# Side-chain chemistry at the interface between a minibinder and NicR

A protein surface that mixes acidic, basic and nonpolar groups poses a problem of placement: a partner must cover the nonpolar patches while offering each charge or hydrogen-bonding group something in return for the water it loses. The surface considered here belongs to NicR, an HTH-type transcriptional repressor from Pseudomonadota, and the partner was a 75-residue helical minibinder.

Target sequence: MAQLGARPGFLIRRLHQIHVALFAEECGVFGITPVQYSIMCVAQARPGLDQSELTQEVGVDRATLANVLARLEKRALVRRERTTRDRRLKRVYLTETGAALLEEMAEPARRAHARTIAALTGGDRDAFLDALTRLVIAGNEYGRAPMRIG

Starting binder: GLSKEEQRKANFKIFLRVFGKLLKLLIKLITMLATGSAKSEEEIEETKERIPRVIKEMKIMTKDYIETLIEDLKQ

Predicted starting complex, target first:
């Protein structure tokens, strides 16, 4: 018989809470949240995305992204530039400061992610990540901010 | 999350790291010009272009730091 602790929704929430705590432990000194980190990483990998494209890459709603971008911009971690072709579009770029911060955060952030799943080794870890990926892809349409599936 | 004071300390540490980056860029530029050690003229121009960008970012961070400090003192 299933108990609360065995339900997928409960387990997912608990694992998320654990990941957030580990990220705060490893990366807290930088004053960067997991969402902020994700946005900066996307801006590094794909410079010049507009806000709509960024929501699709990160999987957050437009209001959340707008608030996070404004905070990052005030800290000089990202910048936004209007295009010459369509001045209503602002494209997001990582700054020199943002790039330097990501470089310093690379190892602590990697540790936080690795520690989150450290109890799984070898094939178990790969199988878990594969299953999780398949679930996220299959259920993407139910999310409030569907991600781009690549 | 971080308290406002803790966030300011984190931002100040970022500022110090960027200041160090500015110093490294300046030393790199001076060394390349004095010794001719640059890999190309493009490397010299790239380094020259990065310096004003870093200075602008430091100005933004300084403004934010001062504004948050002033806001906290009003409390």

Initially, the binder's first helix contacted target residues R75, E96, T97, L101 and E104, while its second lay against A76 and T95 to T97. All structures and outcomes below were computed by structure prediction, and binding was never measured. Mutations refer to the binder, and each design was made from, and compared with, the best design so far.

## 1. N11Q

N11Q, in the first helix, improved predicted binding and was carried forward. The asparagine had hydrogen-bonded to target R75, whereas the longer glutamine found no steady partner. The binder shifted, bringing its Q7, A10 and K13 against target V29, F30 and E104, respectively, while its R50 and R53 lost contacts with E96. The benefit probably came from this repositioning.

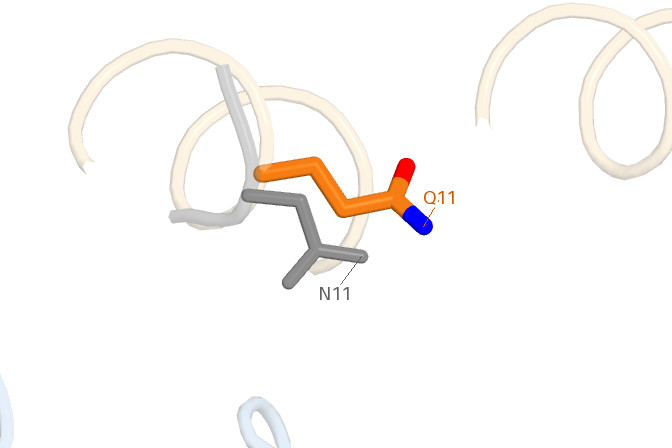
N11Q with the old binder overlaid on the new pose, the old side chain gray and the new orange; target residues, blue in these close-ups, are too distant to appear. Throughout, dashed lines are the polar contacts of just the one model drawn; the text goes by what most predictions agree on, which may be fewer bonds.

## 2. G20A

Predicted binding was unchanged by G20A, which was not kept. Alanine generally suits a helix better than glycine, but neither made steady target contact from this first-helix position.

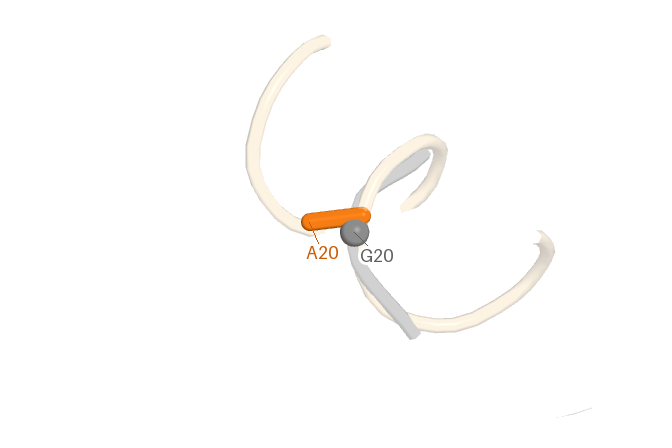
G20A, with no target residue near enough to draw.

## 3. E57T

E57T, in the second helix, ranked far worse and was discarded. The glutamate had packed against target T95 and E96 and hydrogen-bonded to the T97 side chain and the backbone of E96 and T97. With threonine, the binder could not be placed confidently. A short, neutral side chain presumably could not replace the carboxylate.

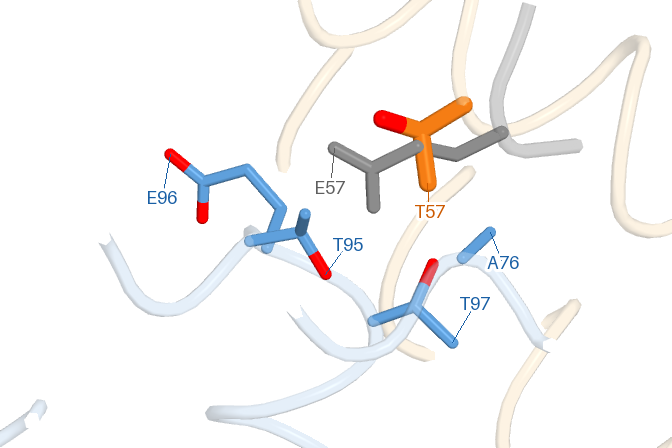
E57T beside target A76, T95, E96 and T97.

## 4. R17K/I60T

R17K/I60T ranked about level with the best design so far and was not adopted. In the first helix, lysine preserved the arginine's salt bridges to target E103 and E104, consistent with either cation serving there. In the second, threonine rested on target A76 as isoleucine had.

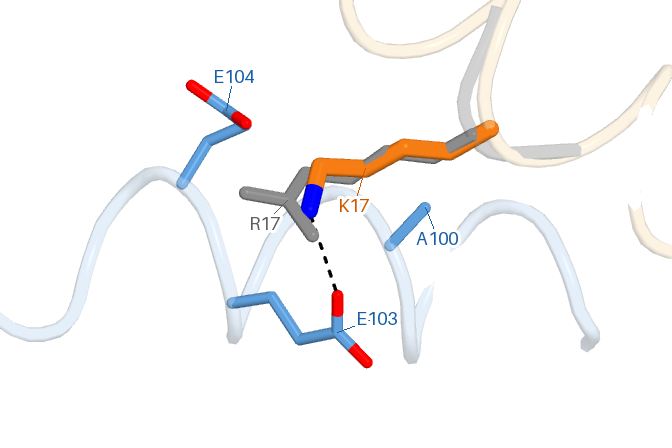
R17K with target A100, E103 and E104.

## 5. E57R

E57R greatly underperformed in silico and was dropped, again yielding no reliable pose. Arginine has ample reach, but it donates hydrogen bonds where glutamate accepts them. Target E96 and T97 lie at the start of a helix, where exposed backbone NH groups typically favor an acceptor, which may explain both substitutions' effects.

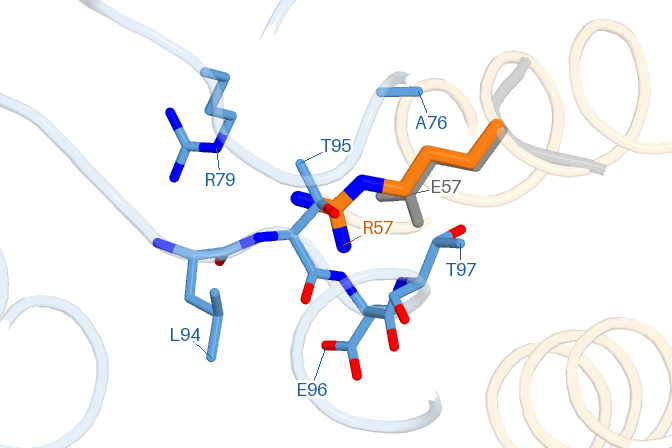
E57R overlaid on the earlier pose, with target A76, R79 and L94 to T97.

## 6. E5K/D64Y

Predicted binding was stronger with E5K/D64Y, and both mutations were retained. Position 5, in the first helix, had no steady target contact before or after. In the second helix, tyrosine packed against target K74 and R75, which aspartate had not engaged. Binder K13 also gained a salt bridge to E104, and I14 reached A100, although A10 left F30. Aromatic rings can lie favorably along basic side chains, but neither mutation could be credited alone.

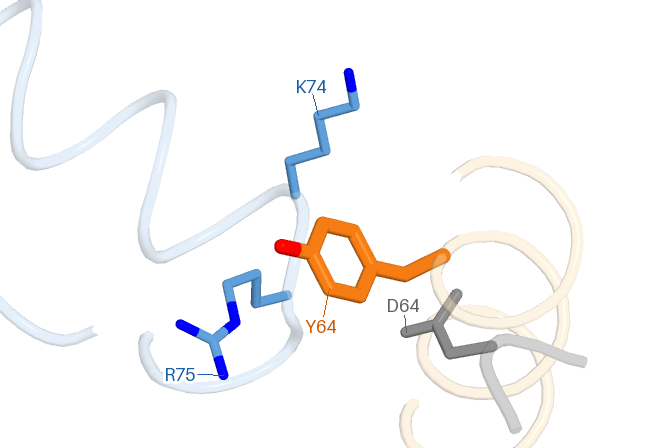
D64Y beside target K74 and R75.

## 7. M32E

M32E ranked better and was carried forward. Neither side chain at this first-helix position contacted the target steadily, yet the pose shifted. Binder L2 and Q7 gave up their packing on target V29, while Q11 and I14 settled against it and Q11 hydrogen-bonded to its backbone. The contacts did not reveal how the mutation caused this.

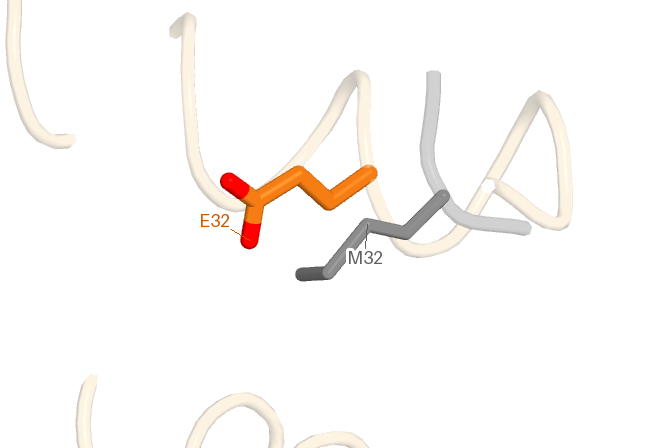
M32E with the old binder overlaid on the new pose and no target residue within drawing range.

## 8. V18S

V18S reduced predicted binding and was rejected. From the first helix, valine had packed against target A100 and L101, whereas serine only grazed A100 and E104. The smaller, polar side chain probably left this nonpolar patch poorly covered.

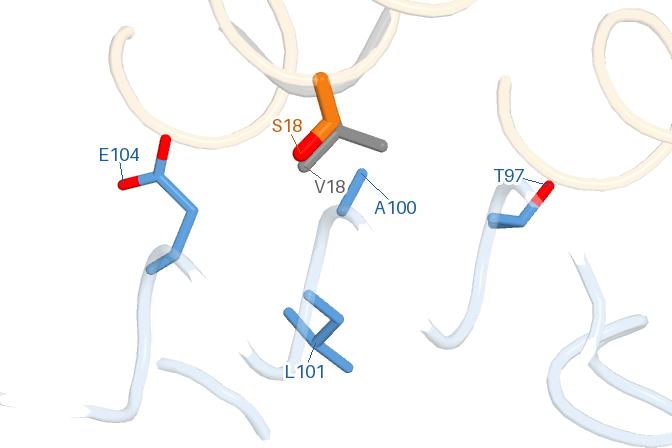
V18S with target T97, A100, L101 and E104.

## 9. Q7H

Q7H left the ranking essentially unchanged and was not kept. Early in the first helix, histidine packed on target V29, which glutamine had only brushed, and binder A10 joined it. Extra contact at this edge apparently added little.

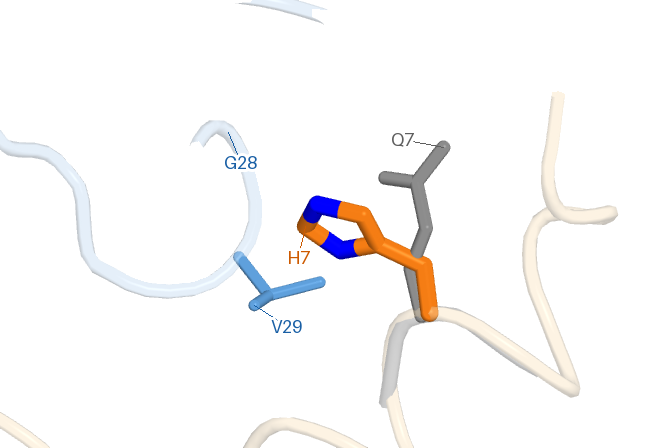
Q7H near target G28 and V29.

## 10. Y64F

With Y64F, predicted binding stayed about the same, and tyrosine was retained. Phenylalanine also packed against target R75, suggesting that the hydroxyl was dispensable.

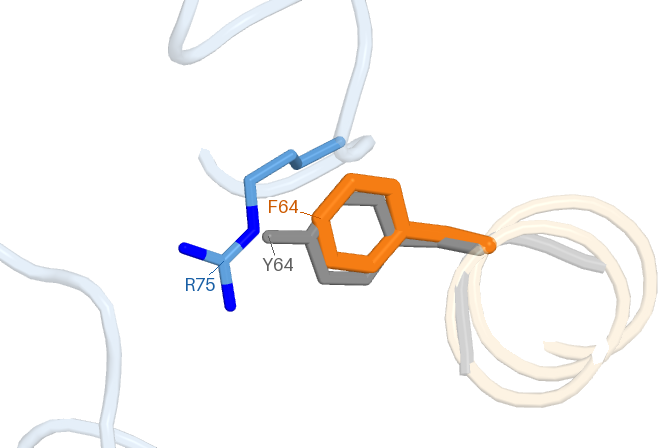
Y64F beside target R75.

## 11. L22D

Predicted binding was weaker with L22D, which was discarded. This first-helix leucine had packed against target E96 and T97. Aspartate hydrogen-bonded to T97, but binder E57 lost its own hydrogen bonds to that residue and its packing on E96. The new carboxylate may have competed with E57, while also placing negative charge near the acidic E96.

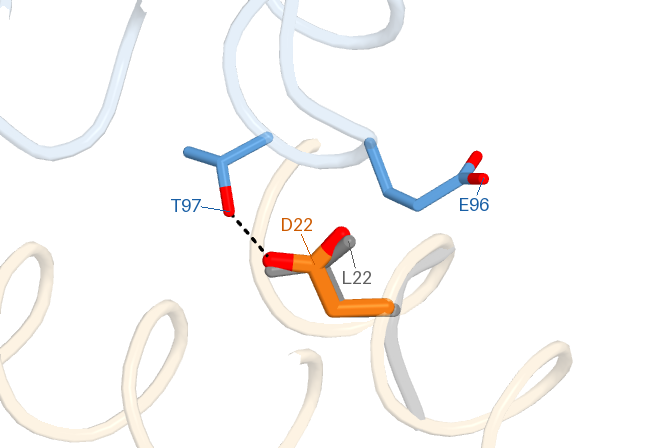
L22D with target E96 and T97.

## 12. V18L/Y64N

V18L/Y64N ranked far worse and was not pursued. Leucine packed on target E96 and T97 instead of the valine's A100 and L101, and asparagine only skimmed K74 and R75. The binder shifted, with L2 and Q7 again replacing Q11 and I14 at target V29. Leucine may have fitted the valine's site poorly, although the two mutations were not separated.

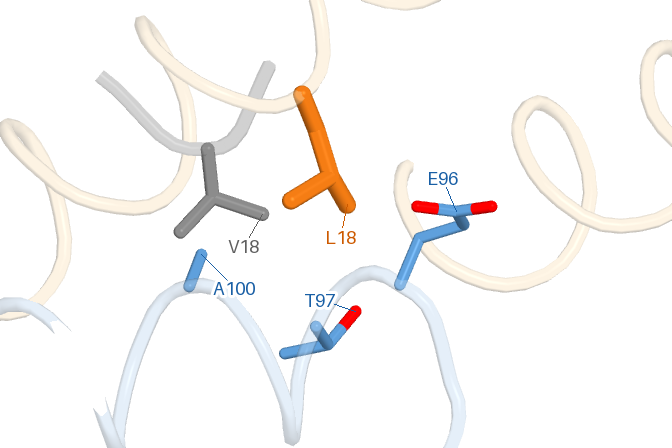
V18L with the old binder overlaid on the new pose, near target E96, T97 and A100.

## 13. I14V

I14V made little difference to predicted binding and was not adopted. The smaller branched residue still packed on target V29 and F30 from the first helix. Binder Q11 lost its hydrogen bond to the V29 backbone without evident cost.

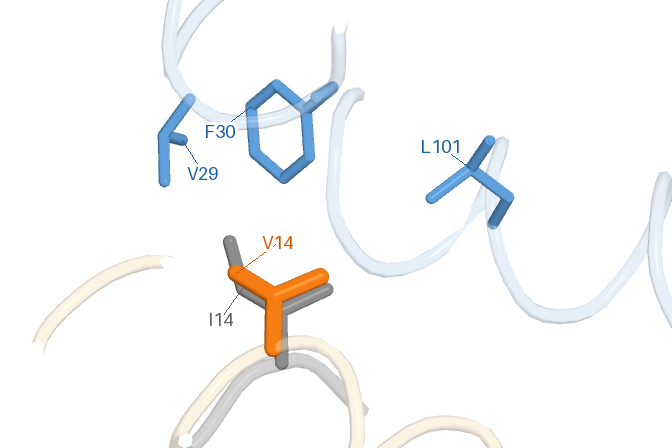
I14V with target V29, F30 and L101.

## 14. L25I

L25I performed comparably in silico, so leucine stayed. Both isomers packed against target E96 from the first helix, suggesting that this contact was insensitive to branching.

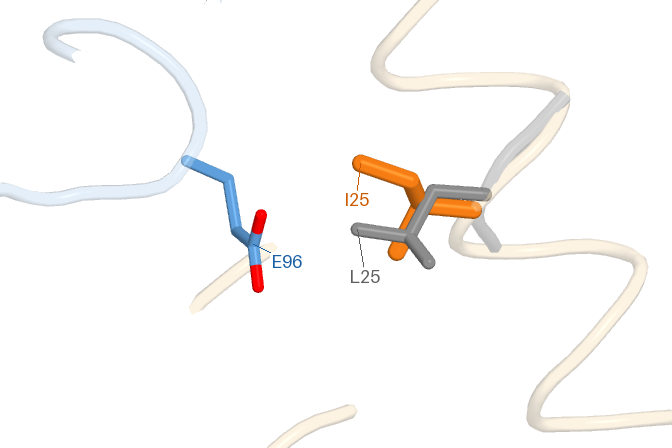
L25I beside target E96.

## 15. L2M

Predicted binding was unchanged with L2M, which was set aside. In the N-terminal loop, both residues made only glancing contact with target V29.

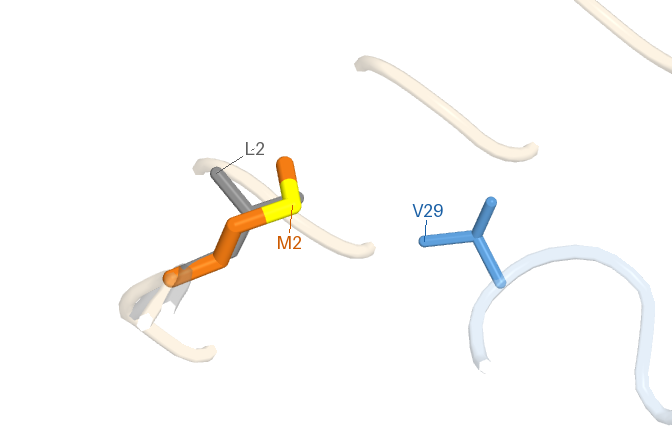
L2M near target V29.

## 16. A10G/E57D

A10G/E57D underperformed in silico and was rejected. Glycine removed a marginal first-helix contact with target V29, and binder Q11 lost its backbone hydrogen bond there. Aspartate kept the charge at position 57 but packed on target A76, without the glutamate's hydrogen bonds to E96 and T97. Being one methylene shorter, it probably could not reach them, although glycine may also have contributed by loosening the helix.

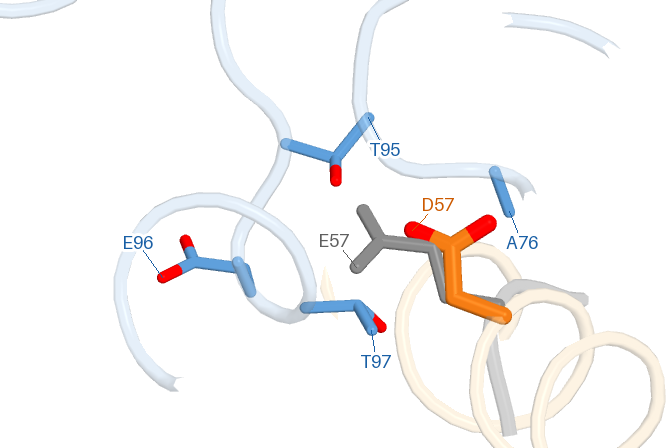
E57D with target A76, T95, E96 and T97.

## 17. Q11K

Q11K ranked about the same and was not kept. Lysine preserved the packing on target V29 but not the backbone hydrogen bond, while binder Q7 regained its packing there. Once more, that bond appeared dispensable.

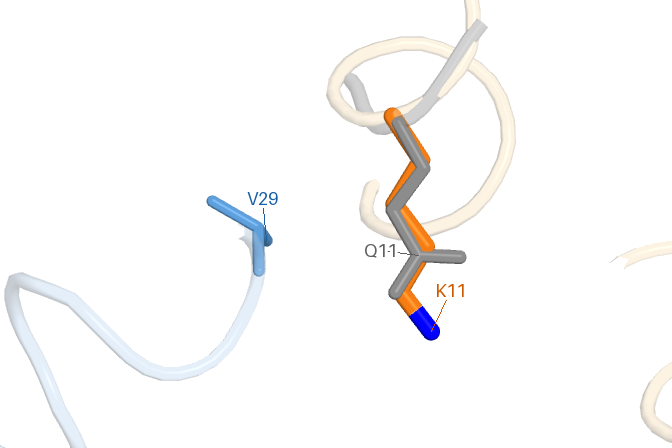
Q11K beside target V29.

## 18. Y64S

Y64S left predicted binding about unchanged and was not adopted. Serine made only slight contact with target K74 and R75, so the ring's packing on R75 seemed unnecessary. This cast doubt on that packing as the source of the gain from E5K/D64Y, and made V18L the likelier cause of the loss with V18L/Y64N.

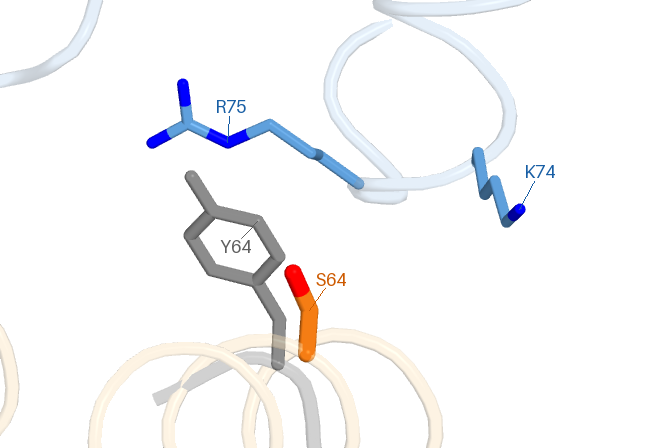
Y64S near target K74 and R75.

## The resulting interface

The best design overall was the seventh, carrying E5K/N11Q/M32E/D64Y. It ranked far better than the starting binder, and its interface was predicted with confidence.

Final binder: GLSKKEQRKAQFKIFLRVFGKLLKLLIKLITELATGSAKSEEEIEETKERIPRVIKEMKIMTKYYIETLIEDLKQ

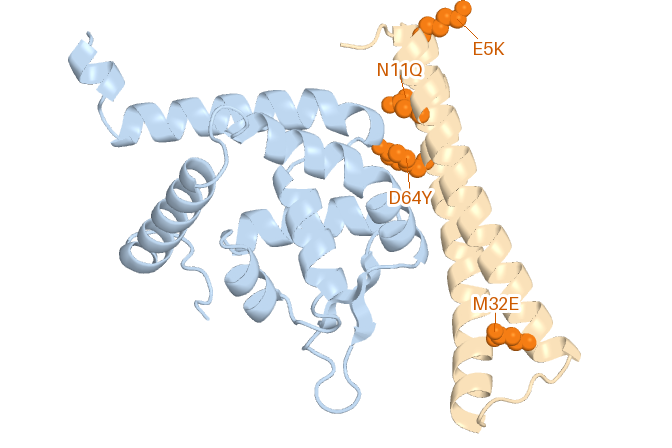
The final complex, with the target pale blue, the binder pale orange and the side chains that differ from the start as orange spheres.

The predictions favored, above all, glutamate at binder position 57, with the reach and acceptor chemistry to engage target E96 and T97 at the start of their helix. They also favored nonpolar side chains nearby: valine at 18 against target A100 and L101, leucine at 22 against E96 and T97, and isoleucine or valine at 14 against V29 and F30.

Around this core, binder R17 and K21 formed salt bridges with the target's E103/E104 patch, and R50 with E96, although only position 17 was varied, and lysine served there too. Positions 7, 11, 25, 60 and 64 tolerated the alternatives described, with glutamine preferred to the original asparagine at 11. The changes to avoid, on these predictions, were shortening or reversing the charge of E57, placing a carboxylate beside it at 22, and making residue 18 small and polar or, less certainly, larger.